How do you grip a protein surface crowded with negative charge? Carboxylates are comfortable in water, and a binder has to offer them something in exchange while also fitting the uncharged patches between them. That is the problem posed by this site on a bacterial calcium binding protein.

Here is the target sequence: MSTWTPAALEALIEEATIDAYGEDEQLTGFFTMIEESLAVPFTTTVLGVEVSVVGVDLTDDGRVVAHRARGAVRQDIGILDLPLPEPAPEGSQWIEAYRYWAR

And here is our starting design, a 79-residue minibinder: SRHLSRAEEEAIAAGVPERERVRQRLLRRIEKARRLIRLFERKKRRAGTSQKLLNTIQNRIDRLERLIAEDEAELARLQ

This is the structural model for those sequences.
């Protein structure tokens, strides 16, 4: 299991939020790093069901969400609630930094 | 503590003078700020980016450019 130390997570937070003022600006940093770095698509298991994550977005109310591919039905899940698979996708360190920042 | 910058801990252990440690820290921050600006500029050009996000991104770019200019001026003063 890949476990990020607090020091490593703080460094990622610092990079994503350089000179950012307030949560809106900090969130845009995390979203941008995740969107750029996270390898999609990947599969994970949510409540016992395998789902495919195909992208990320930032909602108007300030949540980073994952897009799930599911035929004609689109479902978003908050990235703070998204289980990461083992092994984690490339770029997932930015999700872990966002989680640590939001804790 | 290993919770802080690994590069700074290594430099202190190697006896690197404070002036050079400050220079290294400024160079790393400039590099990361420039990377973030490049990513934000790419995001500005993508279709579908909301006006709220565009405004926030532009504010971030403007301040990061000022930060880089300030860091570069400080580097010039350190030698």
């Amino acid at each position: 299991m890949s476990t990020w130390t607090p020091a490593a997570l703080e460094a990622l937070i610092e990079e994503a939020t350089i000179d950012a003022y307030g949560e809106d600006e900090q969130l845009t940093g995390f979203f941008t790093m995740i969107e750029e770095s996270l390898a999609v698509p990947f599969t994970t298991t949510v409540l016992g069901v395998e789902v495919s994550v195909v992208g990320v977005d930032l909602t108007d109310d300030g949540r980073v969400v994952a897009h799930r591919a599911r035929g004609a039905v689109r479902q978003d899940i908050g990235i703070l609630d998204l289980p990461l698979p083992e092994p984690a996708p490339e770029g997932s360190q930015w999700i872990e930094a966002y989680r640590y920042w939001a804790r | 503590s290993r919770h802080l910058s690994r590069a700074e801990e290594e430099a202190i252990a190697a006896g690197v003078p404070e002036r050079e440690r400050v220079r290294q820290r400024l160079l790393r921050r400039i590099e990361k700020a420039r990377r973030l600006i490049r990513l934000f500029e790419r995001k500005k050009r993508r279709a579908g980016t909301s006006q709220k996000l565009l405004n926030t991104i532009q504010n971030r770019i403007d301040r990061l450019e000022r930060l880089i200019a300030e860091d570069e001026a400080e580097l010039a003063r350190l030698q």

The structures and the effects on binding all come from a structure prediction model, so take them as plausible guesses rather than measurements.

The binder's second helix and the following loop reach the target's E15, E35 and E36 with basic side chains, and lay L39 and F40 over the target's T28, T32 and M33. Its third helix faces the target's E25 and the loop from I18 to Y21. We compare each mutant with the working design, the best so far, beginning with this one.

## Mutant 1: R35L, F40Y, R60Y

Together, R35L, F40Y and R60Y are predicted to weaken binding greatly. In the working design, R35 forms a salt bridge with target E15, F40 rests on target T28 and T32, and R60 hydrogen-bonds to the target backbone at I18 and E25. The mutant cannot be placed reliably, and we cannot divide the blame.

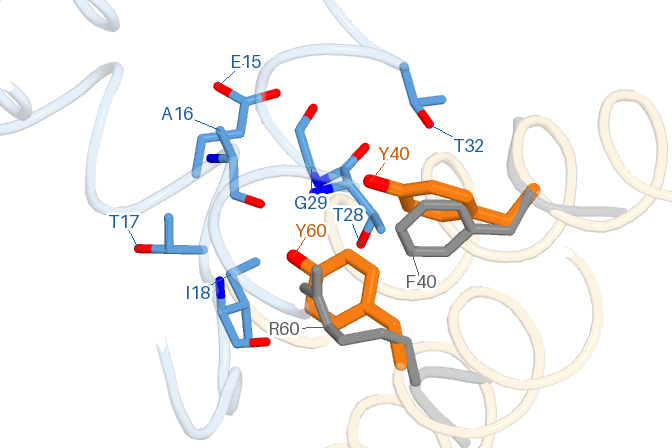
R60Y and F40Y overlaid on the earlier pose near target I18, T28 and T32, with old side chains gray, new ones orange and target residues blue. In every panel, a dashed line is a polar contact in that particular model; some don't hold up in repeat predictions, and the text doesn't count them.

## Mutant 2: L39Q, F40Y, T56I

With L39Q, F40Y and T56I, predicted affinity falls steeply. L39 ordinarily touches target M33 and E36, and T56 touches target E25 and T28. No convincing complex remains. Adding polar groups at binder positions 39 and 40 may spoil a greasy patch, though no mutation is isolated here.

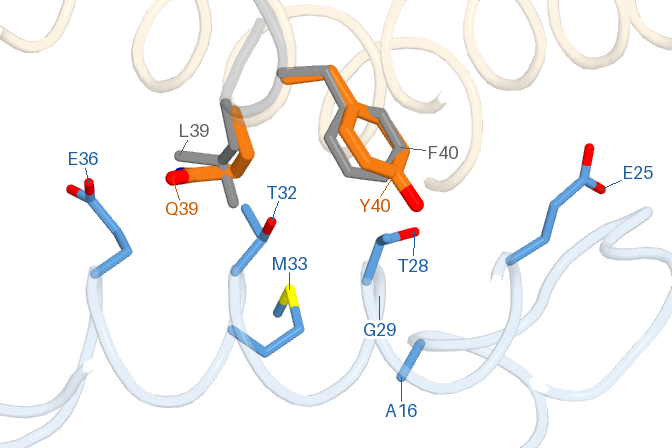
L39Q and F40Y overlaid near target T28, T32, M33 and E36.

## Mutant 3: R2K, R35W, R63V

Next come R2K, R35W and R63V, and predicted binding is much reduced. R2 has no lasting target contact, but R35 pairs with target E15 and R63 with target E25. Neither tryptophan nor valine can make a salt bridge, which may be why the mutant finds no dependable pose.

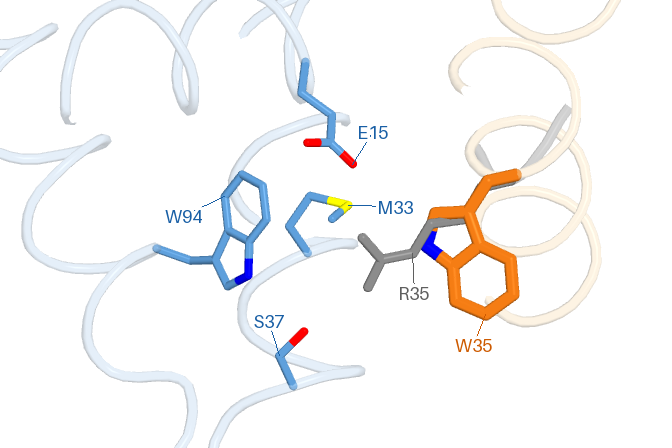
R35W overlaid near target E15, M33, S37 and W94.

## Mutant 4: R2E, R60K, R63D

The combination of R2E, R60K and R63D is predicted to diminish binding severely. The new pose is uncertain, so we reason from the old one. Aspartate at 63 would face the like charge of target E25, and lysine may not reproduce R60's hydrogen bonds to the target backbone.

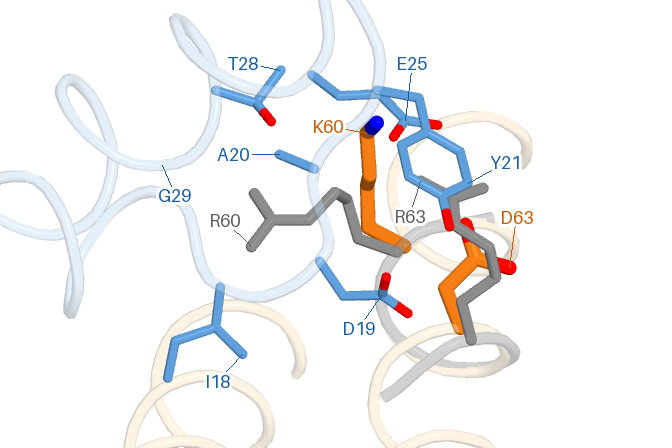
R60K and R63D overlaid near target I18, D19, Y21 and E25.

## Mutant 5: K43M, R60Y, R66A

When we introduce K43M, R60Y and R66A, predicted affinity falls a long way. K43 lies against target F31 and pairs with target E35, while R66 has no steady partner. Methionine could keep the packing but not the charge. With R60 also replaced and no trustworthy pose, the cause stays open.

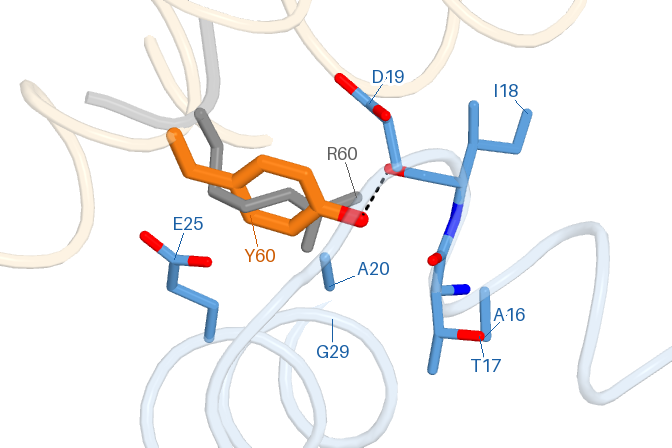
R60Y beside target A16, I18, A20 and E25.

## Mutant 6: L39Y

L39Y alone is predicted to weaken binding drastically. Leucine fits against target M33 and E36, whereas the tyrosine mutant has no well-defined position. Presumably this spot has little tolerance for a larger ring with a polar tip.

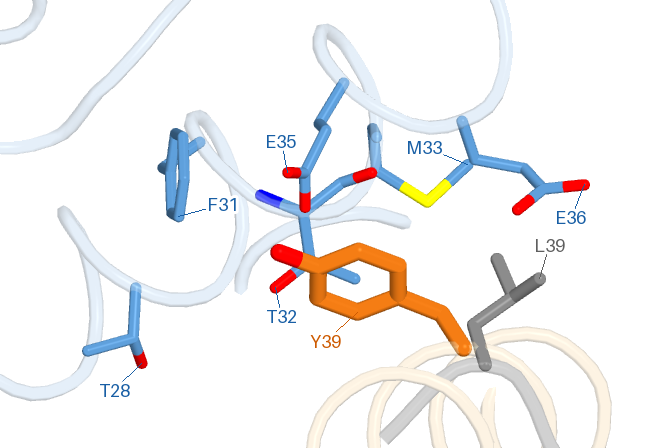
L39Y overlaid near target T32, M33 and E36.

## Mutant 7: K32V

With K32V, predicted binding is sharply reduced. K32 lies along target E15, and without it no reliable complex emerges. Valine is short, uncharged and less suited to a helix, and any of these could matter.

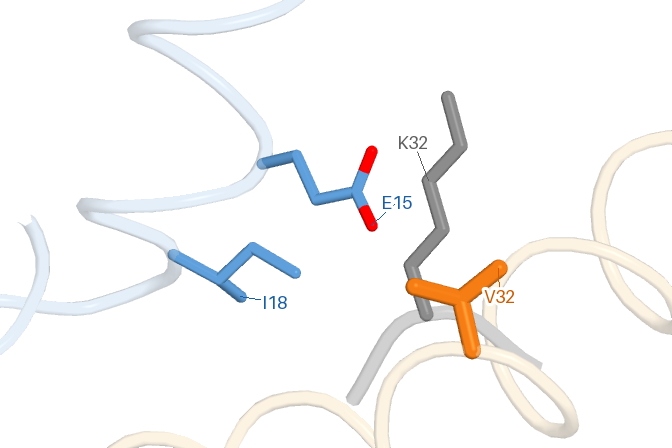
K32V overlaid near target E15 and I18.

## Mutant 8: V16I, T56I, A73R

Now take V16I, T56I and A73R: predicted affinity rises. I56 keeps threonine's contacts with target E25 and T28 and also reaches target D24. Nearby, R60 gains a hydrogen bond to the backbone of target A16, and R63 a salt bridge with target D19. Binder positions 16 and 73 make no persistent target contact before or after, but that does not earn I56 the credit. All three mutations enter the working design.

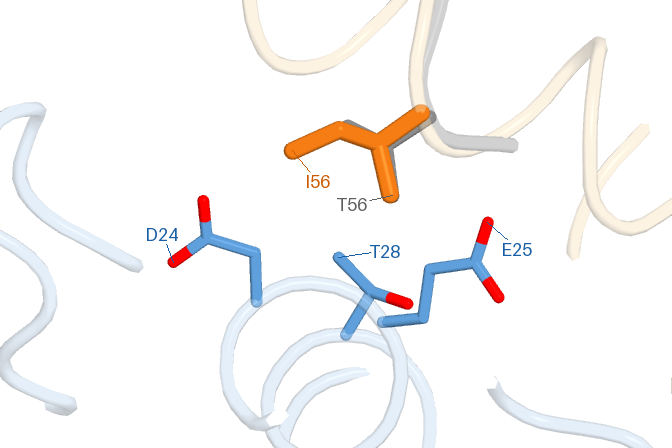
T56I beside target D24, E25 and T28.

## Mutant 9: R6L, L53M, R63E

Adding R6L, L53M and R63E is predicted to diminish binding greatly. R6 has no regular target partner, L53 touches target T28, and R63 bridges target D19 and E25. The mutant's placement is unresolved. A glutamate between two acids is the natural suspect, though the other mutations may contribute.

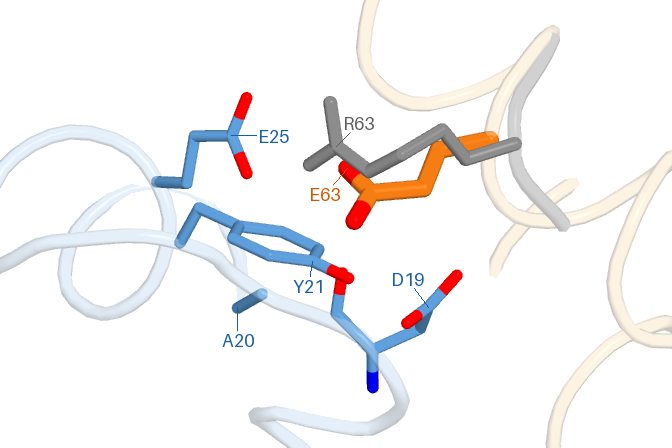
R63E overlaid near target D19, Y21 and E25.

## Mutant 10: I56H

With I56H, predicted affinity falls sharply. Histidine still touches target E25 and T28, even hydrogen-bonding to the latter, and R60 gains a salt bridge with target E25. But the contact with target D24 goes, L53 leaves target T28, and the binder's K52 and R60 lose hydrogen bonds to the target backbone at D60 and A16, respectively. The ring probably unseats the helix, costing more than the new bonds repay.

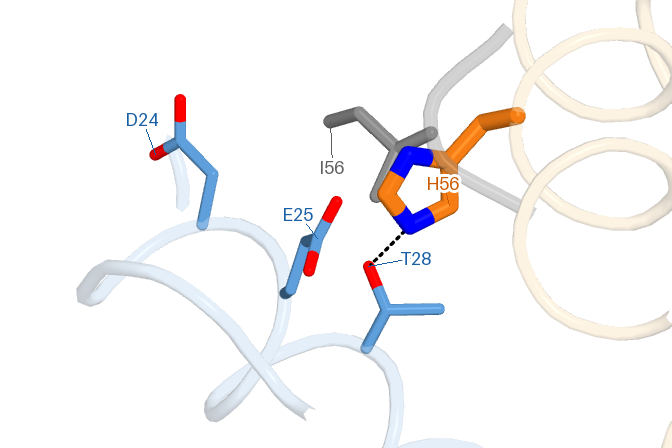
I56H beside target D24, E25 and T28.

## Mutant 11: F40Q

F40Q leaves predicted binding greatly reduced. Phenylalanine covers target T32 in the working design, and the glutamine mutant settles into no clear pose. A flexible amide is likely a poor substitute for that broad nonpolar face.

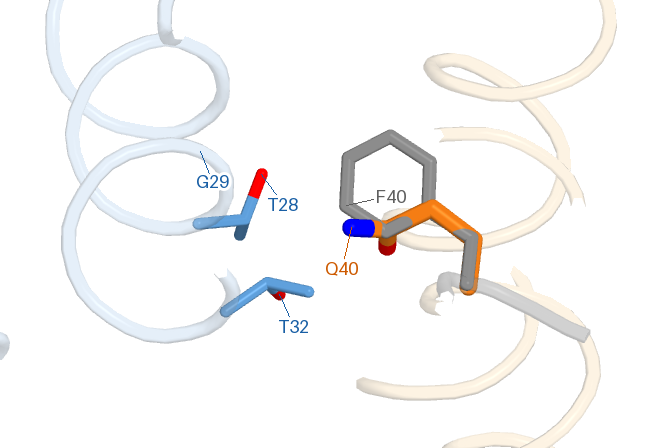
F40Q overlaid near target T28, G29 and T32.

## Mutant 12: I56T

I56T restores the original threonine, and predicted binding is essentially unchanged. Contact with target D24 disappears, while those with target E25 and T28 remain. So either compact, branched side chain serves, and the extra packing does not explain the gain in mutant 8. The working design keeps I56.

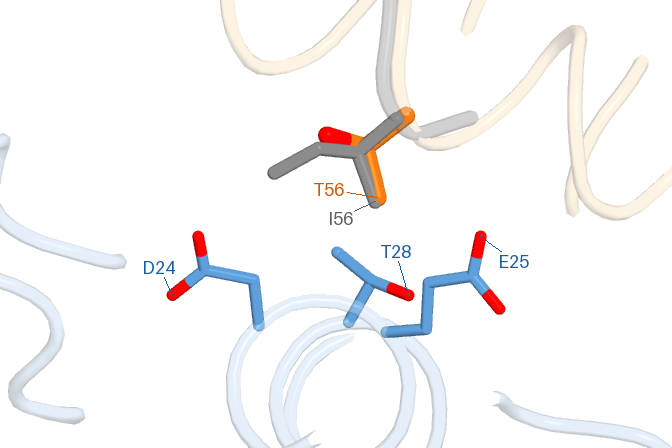
I56T beside target D24, E25 and T28.

## Mutant 13: R35E

The charge reversal R35E is predicted to weaken binding. The salt bridge with target E15 gives way to two neighboring negative charges. The binder's K32 picks up that partner, but hydrogen bonds to the target backbone at A16, E25 and D60 are lost. Local repulsion seems to disturb the wider interface.

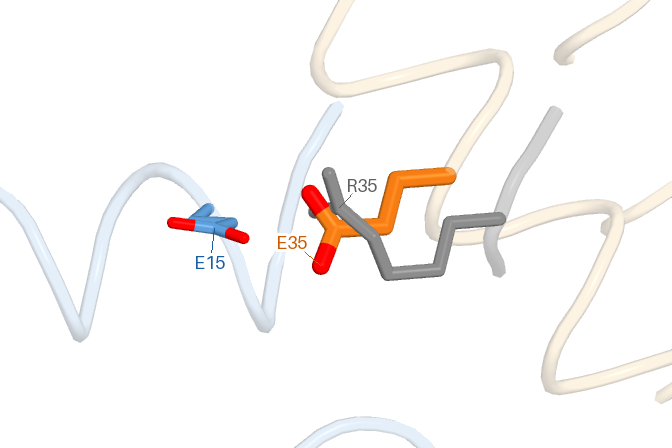
R35E beside target E15.

## Mutant 14: R60Y

On its own, R60Y is predicted to boost binding. Tyrosine keeps the backbone hydrogen bond to target I18 and the packing against target A20 and E25, and now also leans on I18. It gives up backbone bonds to target A16 and E25. Elsewhere, K43 gains contact with target T32, and R63 loses its salt bridge with target D19.

The ring's fit plausibly outweighs those losses. Mutants 1 and 5 also contain R60Y, so their results probably reflect the accompanying mutations or the earlier background. Y60 joins the working design.

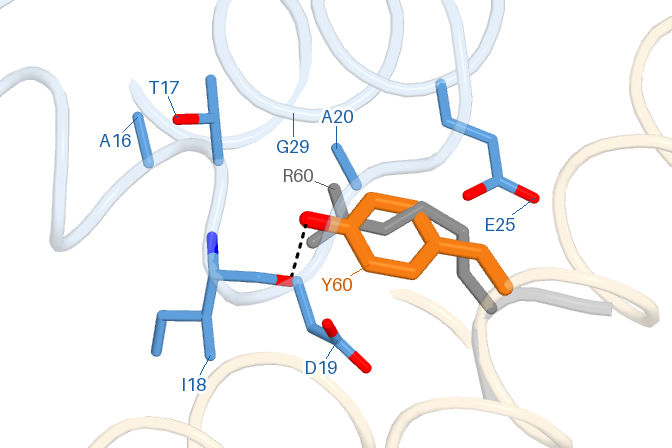
R60Y among target A16, I18, A20 and E25.

## Mutant 15: R63E

With R63E by itself, predicted affinity falls dramatically. R63 lies against target D19 and Y21 and pairs with target E25; the glutamate mutant yields no credible complex. This position appears to need positive charge, consistent with the mutants carrying valine, aspartate or glutamate here in combination.

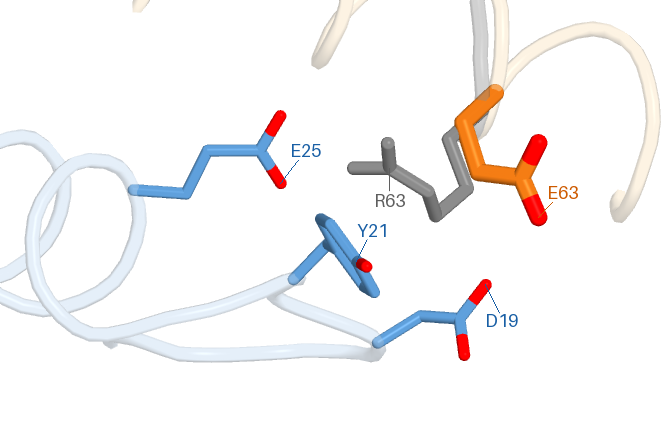
R63E overlaid beside target D19, Y21 and E25.

## Mutant 16: E9A

E9A makes little difference to predicted binding. The position is in the binder's first helix, where neither side chain steadily engages the target. The working design retains E9.

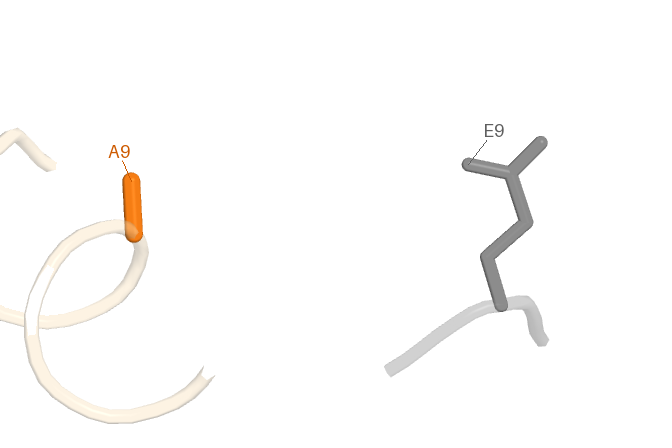
E9A with the old binder laid onto the new pose and no target residue close enough to draw.

## Mutant 17: R29E

R29E is predicted to diminish binding severely. In the working design, this second-helix arginine rests against target I18, and after the swap the binder cannot be positioned with confidence. Glutamate may both lose that packing and be repelled by the acidic surroundings.

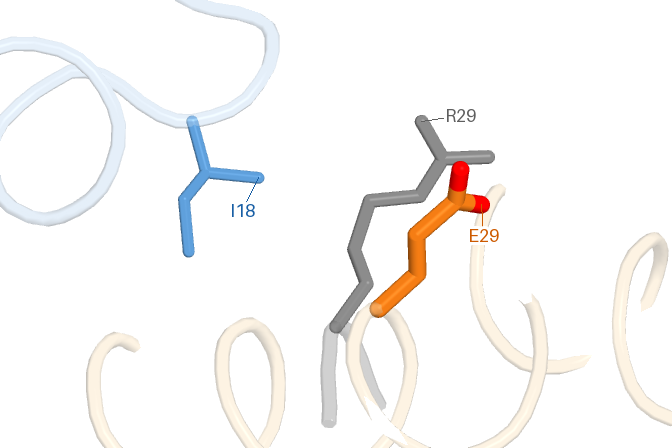
R29E overlaid near target I18.

## Mutant 18: L27A

After L27A, predicted affinity stays about level. This position is also in the second helix, but neither leucine nor alanine makes sustained contact with the target. The mutation is not carried forward.

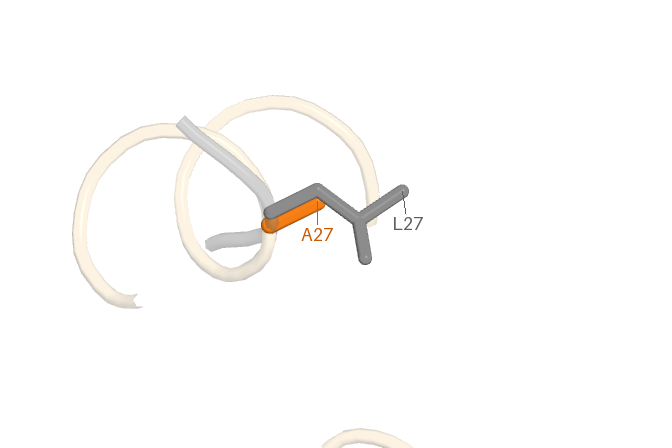
L27A, with no target residue near enough to draw.

## What this target asks for

The best design overall carries V16I, T56I, R60Y and A73R, and its predicted binding is greatly improved over the start, with a confidently modelled interface.

Here is its sequence: SRHLSRAEEEAIAAGIPERERVRQRLLRRIEKARRLIRLFERKKRRAGTSQKLLNIIQNYIDRLERLIAEDERELARLQ

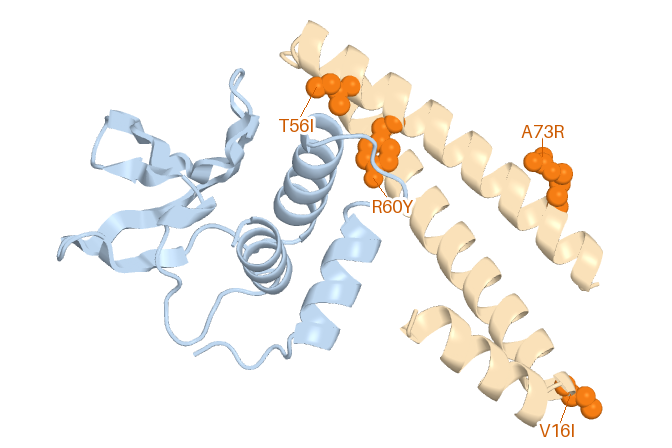
The final complex, with the target pale blue, the binder pale orange and side chains that differ from the start as orange spheres.

So how do we grip this surface? The predictions favor long, positive side chains facing the acids: R63 at target E25, and K32 and R35 at target E15, along with R29 beside target I18. The binder's R42, K43 and R46 pair with target E35 and E36, although none is tested alone.

Between the charges, the predictions favor well-fitted packing: leucine at binder position 39 and phenylalanine at 40 around target T32, a compact isoleucine or threonine at 56, and tyrosine at 60, where it both packs against target I18 and bonds to its backbone. They argue against acids at binder positions 29, 35 and 63, a short valine at 32, a bulky tyrosine at 39, a polar glutamine at 40, and a histidine ring at 56.